Biochemist: Which surface of the target, the XisI protein from Runella, does this nanobody cover?

Structural biologist: A patch of strands and neighbouring loops that mixes acidic, polar and hydrophobic side chains. The structures and outcomes here are all computed, not measured: each effect reflects how a structure prediction model rates the interface.

Biochemist: The target sequence is: MEKLKQYQTILCELVENFAQTPFSVQPNLENQAITDTVHNHFQVVTLGWENNKFVFETVLHFDIKDGKIWIQQNWTDILIDEELIRRGVNKEDIILGFLPPYAREYAQLTA

The starting nanobody is: QVQLQESGGGLVQPGGSLRLSCAASGTTVSDSALGWYRQAPGKERELVASITPQGLTKYAESVEGRFTISRDNVKNTLYLQMNSLKPEDTAMYYCRDFQLQSWGQGTQVTVSS

Structure prediction before any mutation:
Amino acid sequence: MEKLKQYQTILCELVENFAQTPFSVQPNLENQAITDTVHNHFQVVTLGWENNKFVFETVLHFDIKDGKIWIQQNWTDILIDEELIRRGVNKEDIILGFLPPYAREYAQLTA
Amino acid sequence: QVQLQESGGGLVQPGGSLRLSCAASGTTVSDSALGWYRQAPGKERELVASITPQGLTKYAESVEGRFTISRDNVKNTLYLQMNSLKPEDTAMYYCRDFQLQSWGQGTQVTVSS
Repeated sequence: MEKLKQYQTILCELVENFAQTPFSVQPNLENQAITDTVHNHFQVVTLGWENNKFVFETVLHFDIKDGKIWIQQNWTDILIDEELIRRGVNKEDIILGFLPPYAREYAQLTA
Repeated sequence: QVQLQESGGGLVQPGGSLRLSCAASGTTVSDSALGWYRQAPGKERELVASITPQGLTKYAESVEGRFTISRDNVKNTLYLQMNSLKPEDTAMYYCRDFQLQSWGQGTQVTVSS
């Protein structure tokens, strides 16, 4: 219960902080933070017109499942795993959801 | 397993050009968010350029207009075209899939008279 609220706060702050970072050379793009603390989905979408193409892509996606943070996508240059640890997430609670089941546990990859 | 191998570095005179290559296996470059980083002696690694699956590119301010990131989906290879090279571009250059936890060995670029 307390850990769930802590992790929700960490993820909301992370995605909102990322979304406030302006695009310096692509002024038609924006990042949108989309958070759902009821079902524990947290994401950032990058969207806008660039070079005659409409960009719409999820660049960050996290879920909280059974007290663990699942990183489902990271298309950014942020070292998300290290950033989560810096913000207070236990490394045993980090799951790399984009990896096969036998390699998902972050703490075992970094031990 | 995703593996990325850098090549194409070398010694070049100021004002010259190089093209770095990053051969990928275990992943498809068109489905991956990829970047080039560099690390000069005594400095931290810095992002130089990146490209997302939908083709959104990003460049460090110091290389804007001189470097171009691209990919060849047939060869499954990421490229960095470096033009108008300066001595301050001297560094070890690395390619990276943003979802990988490790770094390759890199390829050295040296810009010197």

Numbering is sequential along each chain, with no antibody scheme. The first trial is R96G, in the binder's CDR3. What happens?

Structural biologist: It ranks lower than the start. R96 only grazes the target's D77 and L79, and glycine makes no lasting contact. Binder F98 also loses target W75, and binder Q101 loses target L96, so the arginine may help hold CDR3 in shape.

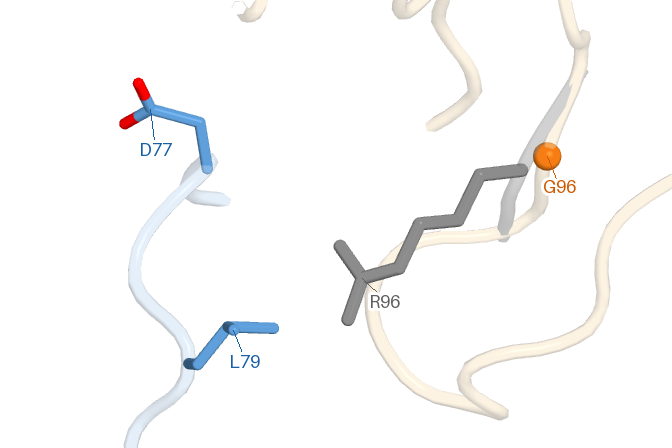
R96G near target D77 and L79, with the old side chain gray, the new one orange and target residues blue. These views use one predicted model apiece and draw its polar contacts as dashes; some don't hold up in repeat predictions, and the text doesn't count them.

Biochemist: What about P53I in CDR2 with F98Y in CDR3?

Structural biologist: The ranking is about level, so the start remains the current lead. Isoleucine lies against target W75, as proline does. Tyrosine trades the target's W75 and T76 for I78 and L79, keeps D77 and adds a backbone hydrogen bond to N74. The pose shifts: binder R45 gains a salt bridge to target E82, while binder T52 loses its hydrogen bond to target E57. Gains and losses seem to cancel.

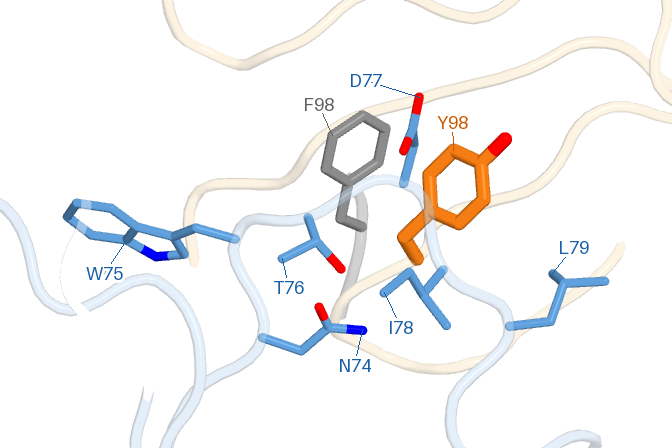
F98Y beside the target's stretch from N74 to L79.

Biochemist: And Q101F, in CDR3?

Structural biologist: That is predicted to bind worse. Glutamine rests on target L96, and the larger ring reaches I80, D81 and Y106 as well. But the binder moves, and its T52 loses target E57, while its Q54 loses a backbone hydrogen bond to target K53. The extra packing apparently comes at CDR2's expense.

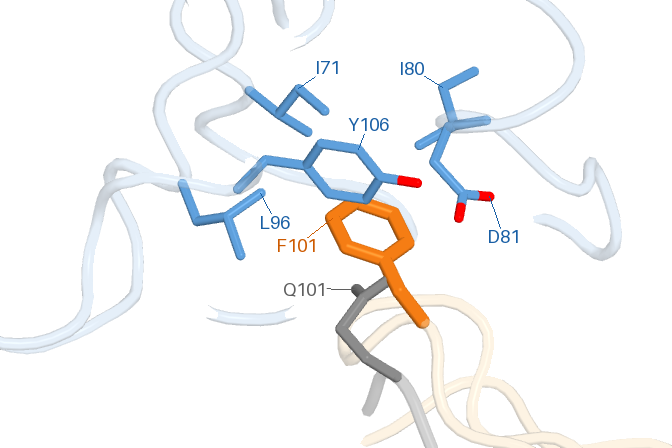
Q101F with target I80, D81, L96 and Y106.

Biochemist: How does T57V in CDR2 fare together with R96T?

Structural biologist: The pair ranks lower. Valine keeps threonine's backbone hydrogen bond to target Q26. T96 gives up arginine's faint contacts, and binder Q101 again comes off target L96. The resemblance to R96G points to the loss of arginine, though this trial doesn't separate the mutations.

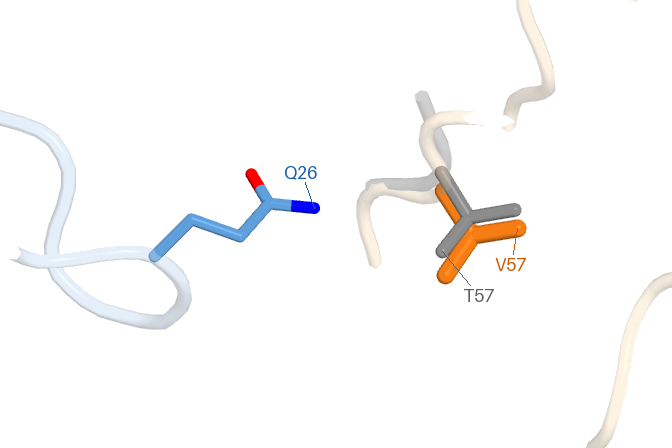
T57V next to target Q26.

Biochemist: What does A33S do in CDR1?

Structural biologist: It ranks far lower. The alanine's methyl group sits against target W75, and with serine the model cannot place the binder reliably. A hydroxyl may be costly to bury against that ring.

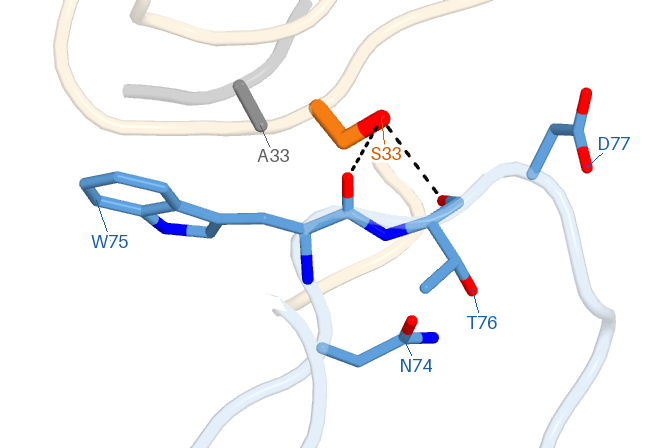
A33S with target N74, W75, T76 and D77.

Biochemist: Then A33I, with Q54M in CDR2?

Structural biologist: Predicted binding is much worse, with no trustworthy pose. In the current lead, A33 touches target W75, and Q54 hydrogen-bonds to the target's K53, F56 and E57. Isoleucine might crowd the tryptophan, and methionine lacks glutamine's amide, but either mutation could be responsible.

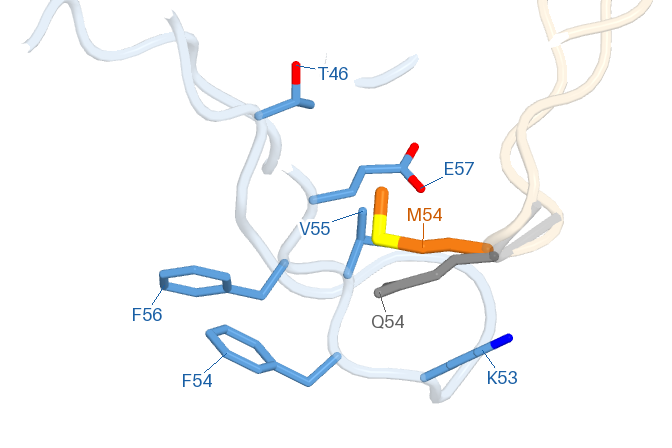
Q54M laid onto the earlier design's pose, near target K53, F56 and E57.

Biochemist: And A33D on its own?

Structural biologist: It too ranks far lower, and the binder's placement is uncertain. Aspartate would replace a methyl with a charge beside target W75, on a surface already carrying acidic groups, which is plausibly unfavorable.

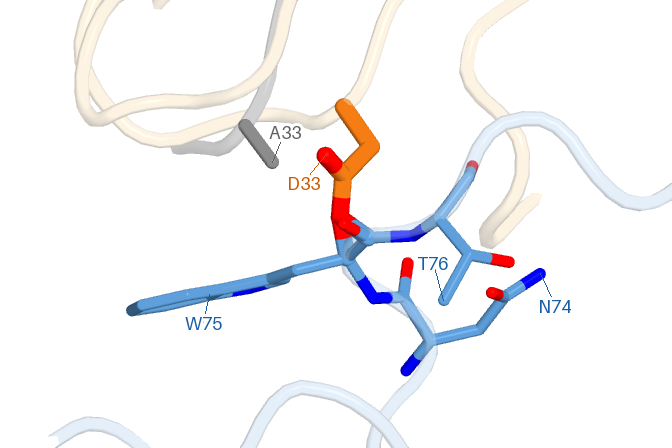
A33D with target N74, W75 and T76.

Biochemist: What comes of P53L?

Structural biologist: It is predicted to bind much worse. Proline packs against target W75 and restricts the CDR2 backbone; with leucine, no convincing complex emerges. Isoleucine is tolerated here alongside F98Y, in a shifted pose, so proline isn't indispensable in every setting. Shape may matter more than hydrophobicity.

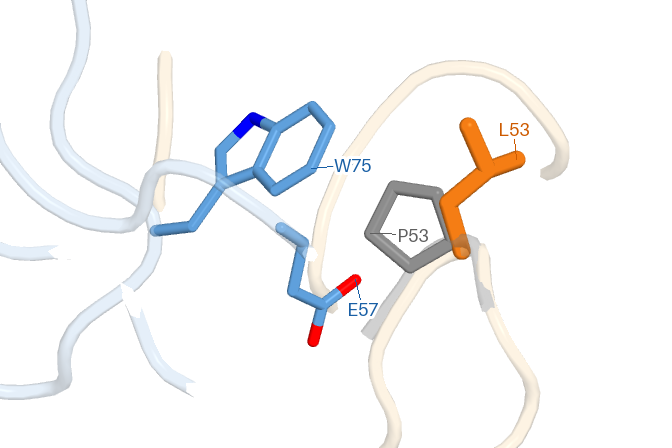
P53L laid onto the earlier design's pose, with target E57 and W75.

Biochemist: How about P53T with L56I, both in CDR2?

Structural biologist: They rank far below the current lead. The original residues lie against the target's W75 and L29 respectively, and the variant has no dependable pose. Both replacements branch close to the backbone and might distort the loop, but I can't apportion the effect.

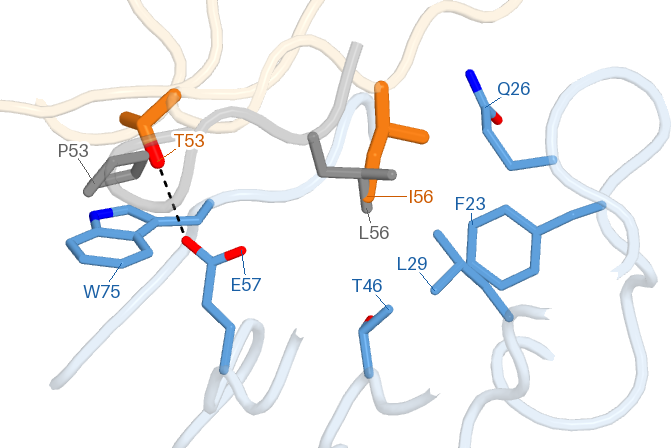
L56I and P53T with target F23, L29, T46 and W75.

Biochemist: And P53L combined with Q54R?

Structural biologist: Much worse predicted binding, again without a credible pose. Arginine might in principle pair with target E57, which Q54 touches, but it doesn't rescue the leucine beside W75. Since P53L alone has this effect, we learn little about Q54R.

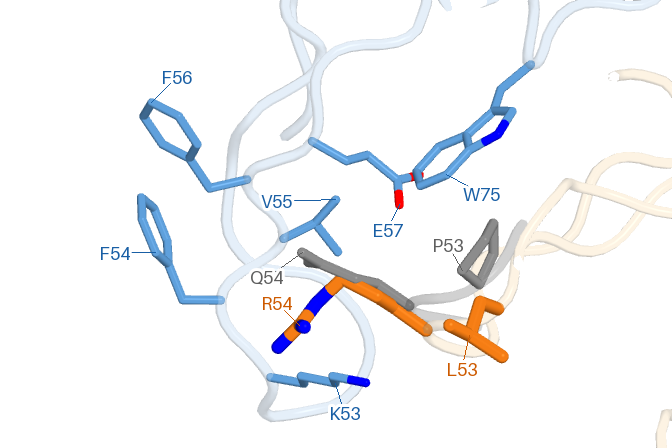
Q54R and P53L laid onto the earlier design's pose, with target K53, E57 and W75.

Biochemist: What happens with Q54A and T57V?

Structural biologist: This pair ranks higher and becomes the current lead. Alanine loses glutamine's hydrogen bond to the backbone of target F56, but its own backbone still bonds to K53 and E57. Valine keeps the bond to target Q26 and now packs against it too. Binder G55, L56 and Y59 gain contacts with target Q26, T46 and V25 respectively, although CDR3 loses some packing. CDR2 seems to settle more closely, but neither mutation can take sole credit.

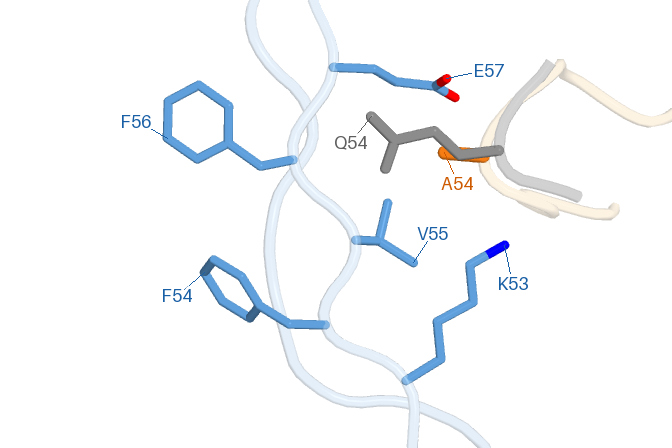
Q54A beside the target's stretch from K53 to E57.

Biochemist: From there, D31V in CDR1 with F98Q?

Structural biologist: The variant is predicted to bind worse. Binder position 31 only brushes target W75, before and after. At 98, phenylalanine covers the target's T76 and D77, while glutamine keeps just T76. Losing a hydrophobic side chain may hurt, though D31V could contribute.

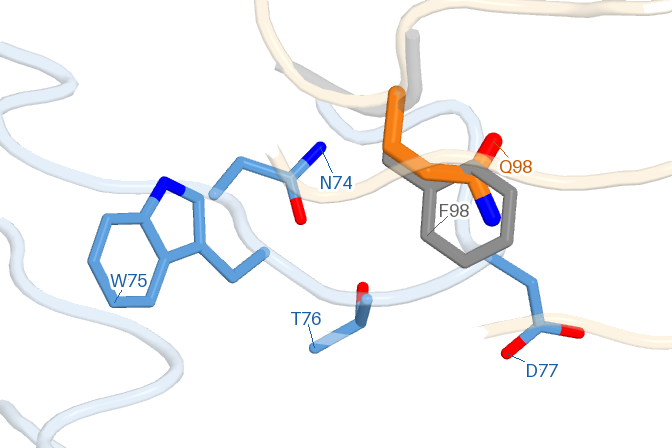
F98Q with target W75, T76 and D77.

Biochemist: And F98L alone?

Structural biologist: It ranks higher, so leucine is carried forward. It also keeps target T76 and lets go of D77, and binder Q101 loses a hydrogen bond to target D81. The contacts don't explain the gain. They do suggest that losing D77 isn't what holds the glutamine variant back; a smaller nonpolar side chain may simply suit this spot.

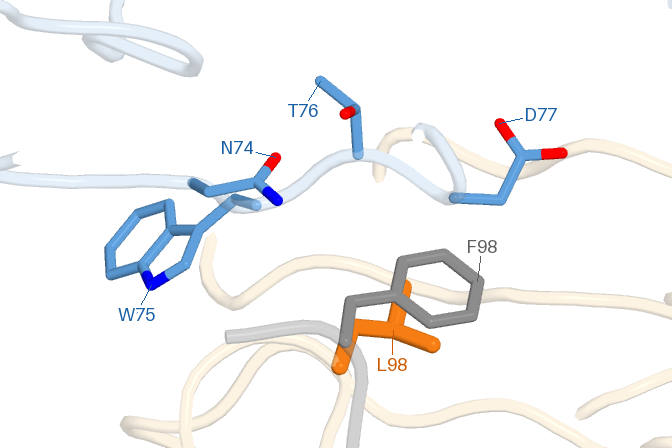
F98L with target W75, T76 and D77.

Biochemist: What about A33R with K58R in CDR2?

Structural biologist: The ranking falls a long way, and no pose is reliable. In the current lead, A33 meets target W75 and K58 forms a salt bridge with target D77. Arginine at 58 preserves the charge, whereas at 33 it adds both bulk and charge. Given the other mutations at 33, I suspect A33R, but it isn't isolated.

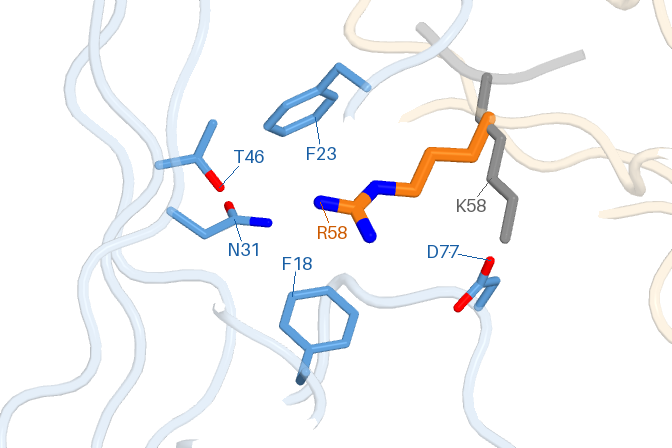
K58R with target F23, T46 and D77.

Biochemist: How does L56V do?

Structural biologist: It is predicted to bind better and joins the current lead. Leucine at this stage touches the target's F23 and T46. Valine retains both and adds L29, so the shorter hydrophobic side chain probably nestles more easily among them.

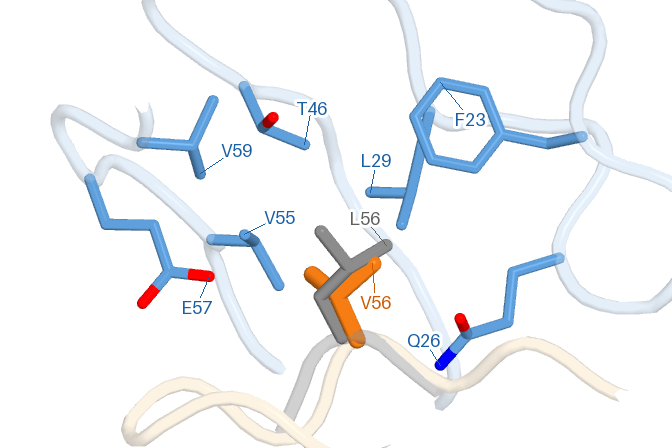
L56V among target F23, L29 and T46.

Biochemist: And A54Q with K58L?

Structural biologist: That ranks lower. Glutamine restores hydrogen bonds to the target's K53 and F56, but leucine cannot form lysine's salt bridge and hardly reaches target D77. The lost charge pair is a likely cause, although undoing Q54A may also cost something.

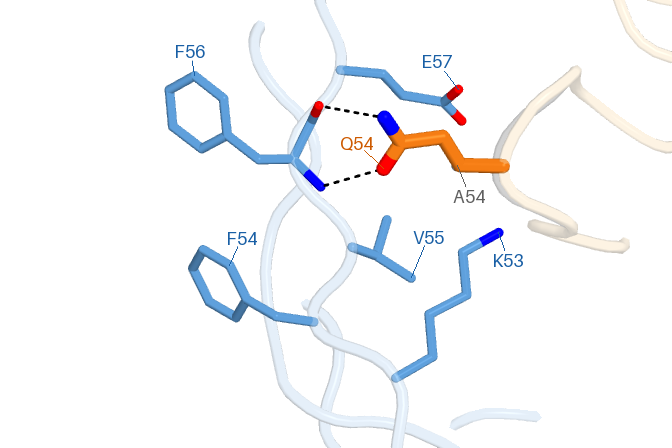
A54Q with target K53, F56 and E57.

Biochemist: What of T52R in CDR2 with Q101N?

Structural biologist: Predicted binding is better, and both are kept. Threonine offers a hydrogen bond to target E57. Arginine forms a salt bridge there, hydrogen-bonds to target T46 and lies along T46, E57 and V59, while binder V56 and V57 give up packing on target T46 and Q26. Position 101 merely swaps a glancing contact with target D81 for one with L79. Arginine looks like the main contributor, but that is an inference from a joint change.

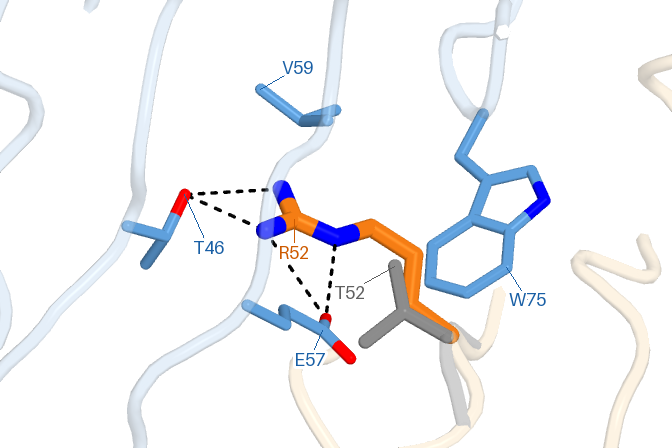
T52R with target T46, E57 and V59.

Biochemist: Which design comes out best overall?

Structural biologist: That one, carrying T52R, Q54A, L56V, T57V, F98L and Q101N. It ranks far higher than the start, and its predicted interface is confident.

Its sequence is: QVQLQESGGGLVQPGGSLRLSCAASGTTVSDSALGWYRQAPGKERELVASIRPAGVVKYAESVEGRFTISRDNVKNTLYLQMNSLKPEDTAMYYCRDLQLNSWGQGTQVTVSS

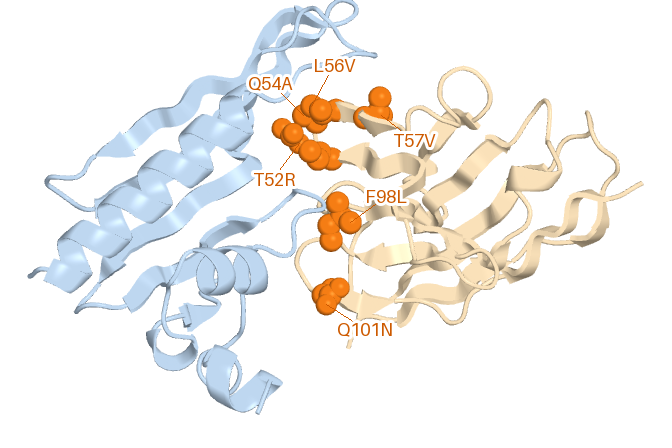
The whole final complex, with the target pale blue, the binder pale orange and side chains that differ from the start as orange spheres.

Biochemist: So what does this target want from a binder?

Structural biologist: The predictions favor an interface carried largely by CDR2, with positive charges facing the target's acids: binder R52 at E57 and binder K58 at D77. Between those positions they favor compact side chains, with A54 against target E57 and V56 against target L29. The loop's backbone supplies hydrogen bonds to the target's E57 and Q26, while binder V57 and Y59 cover target V25.

Target W75 is best met by the binder's small, nonpolar A33 and its P53. In CDR3, the predictions favor leucine at 98 against target T76, with binder Q99 hydrogen-bonding to the backbone of target N74, and they favor keeping binder R96 despite its faint contact.

They argue against polar or charged residues at binder position 33, and probably bulky ones, against leucine at 53 or phenylalanine at 101, and probably against removing the charge at 58. Extra contacts are worth little in these predictions if they pull CDR2 away from the target.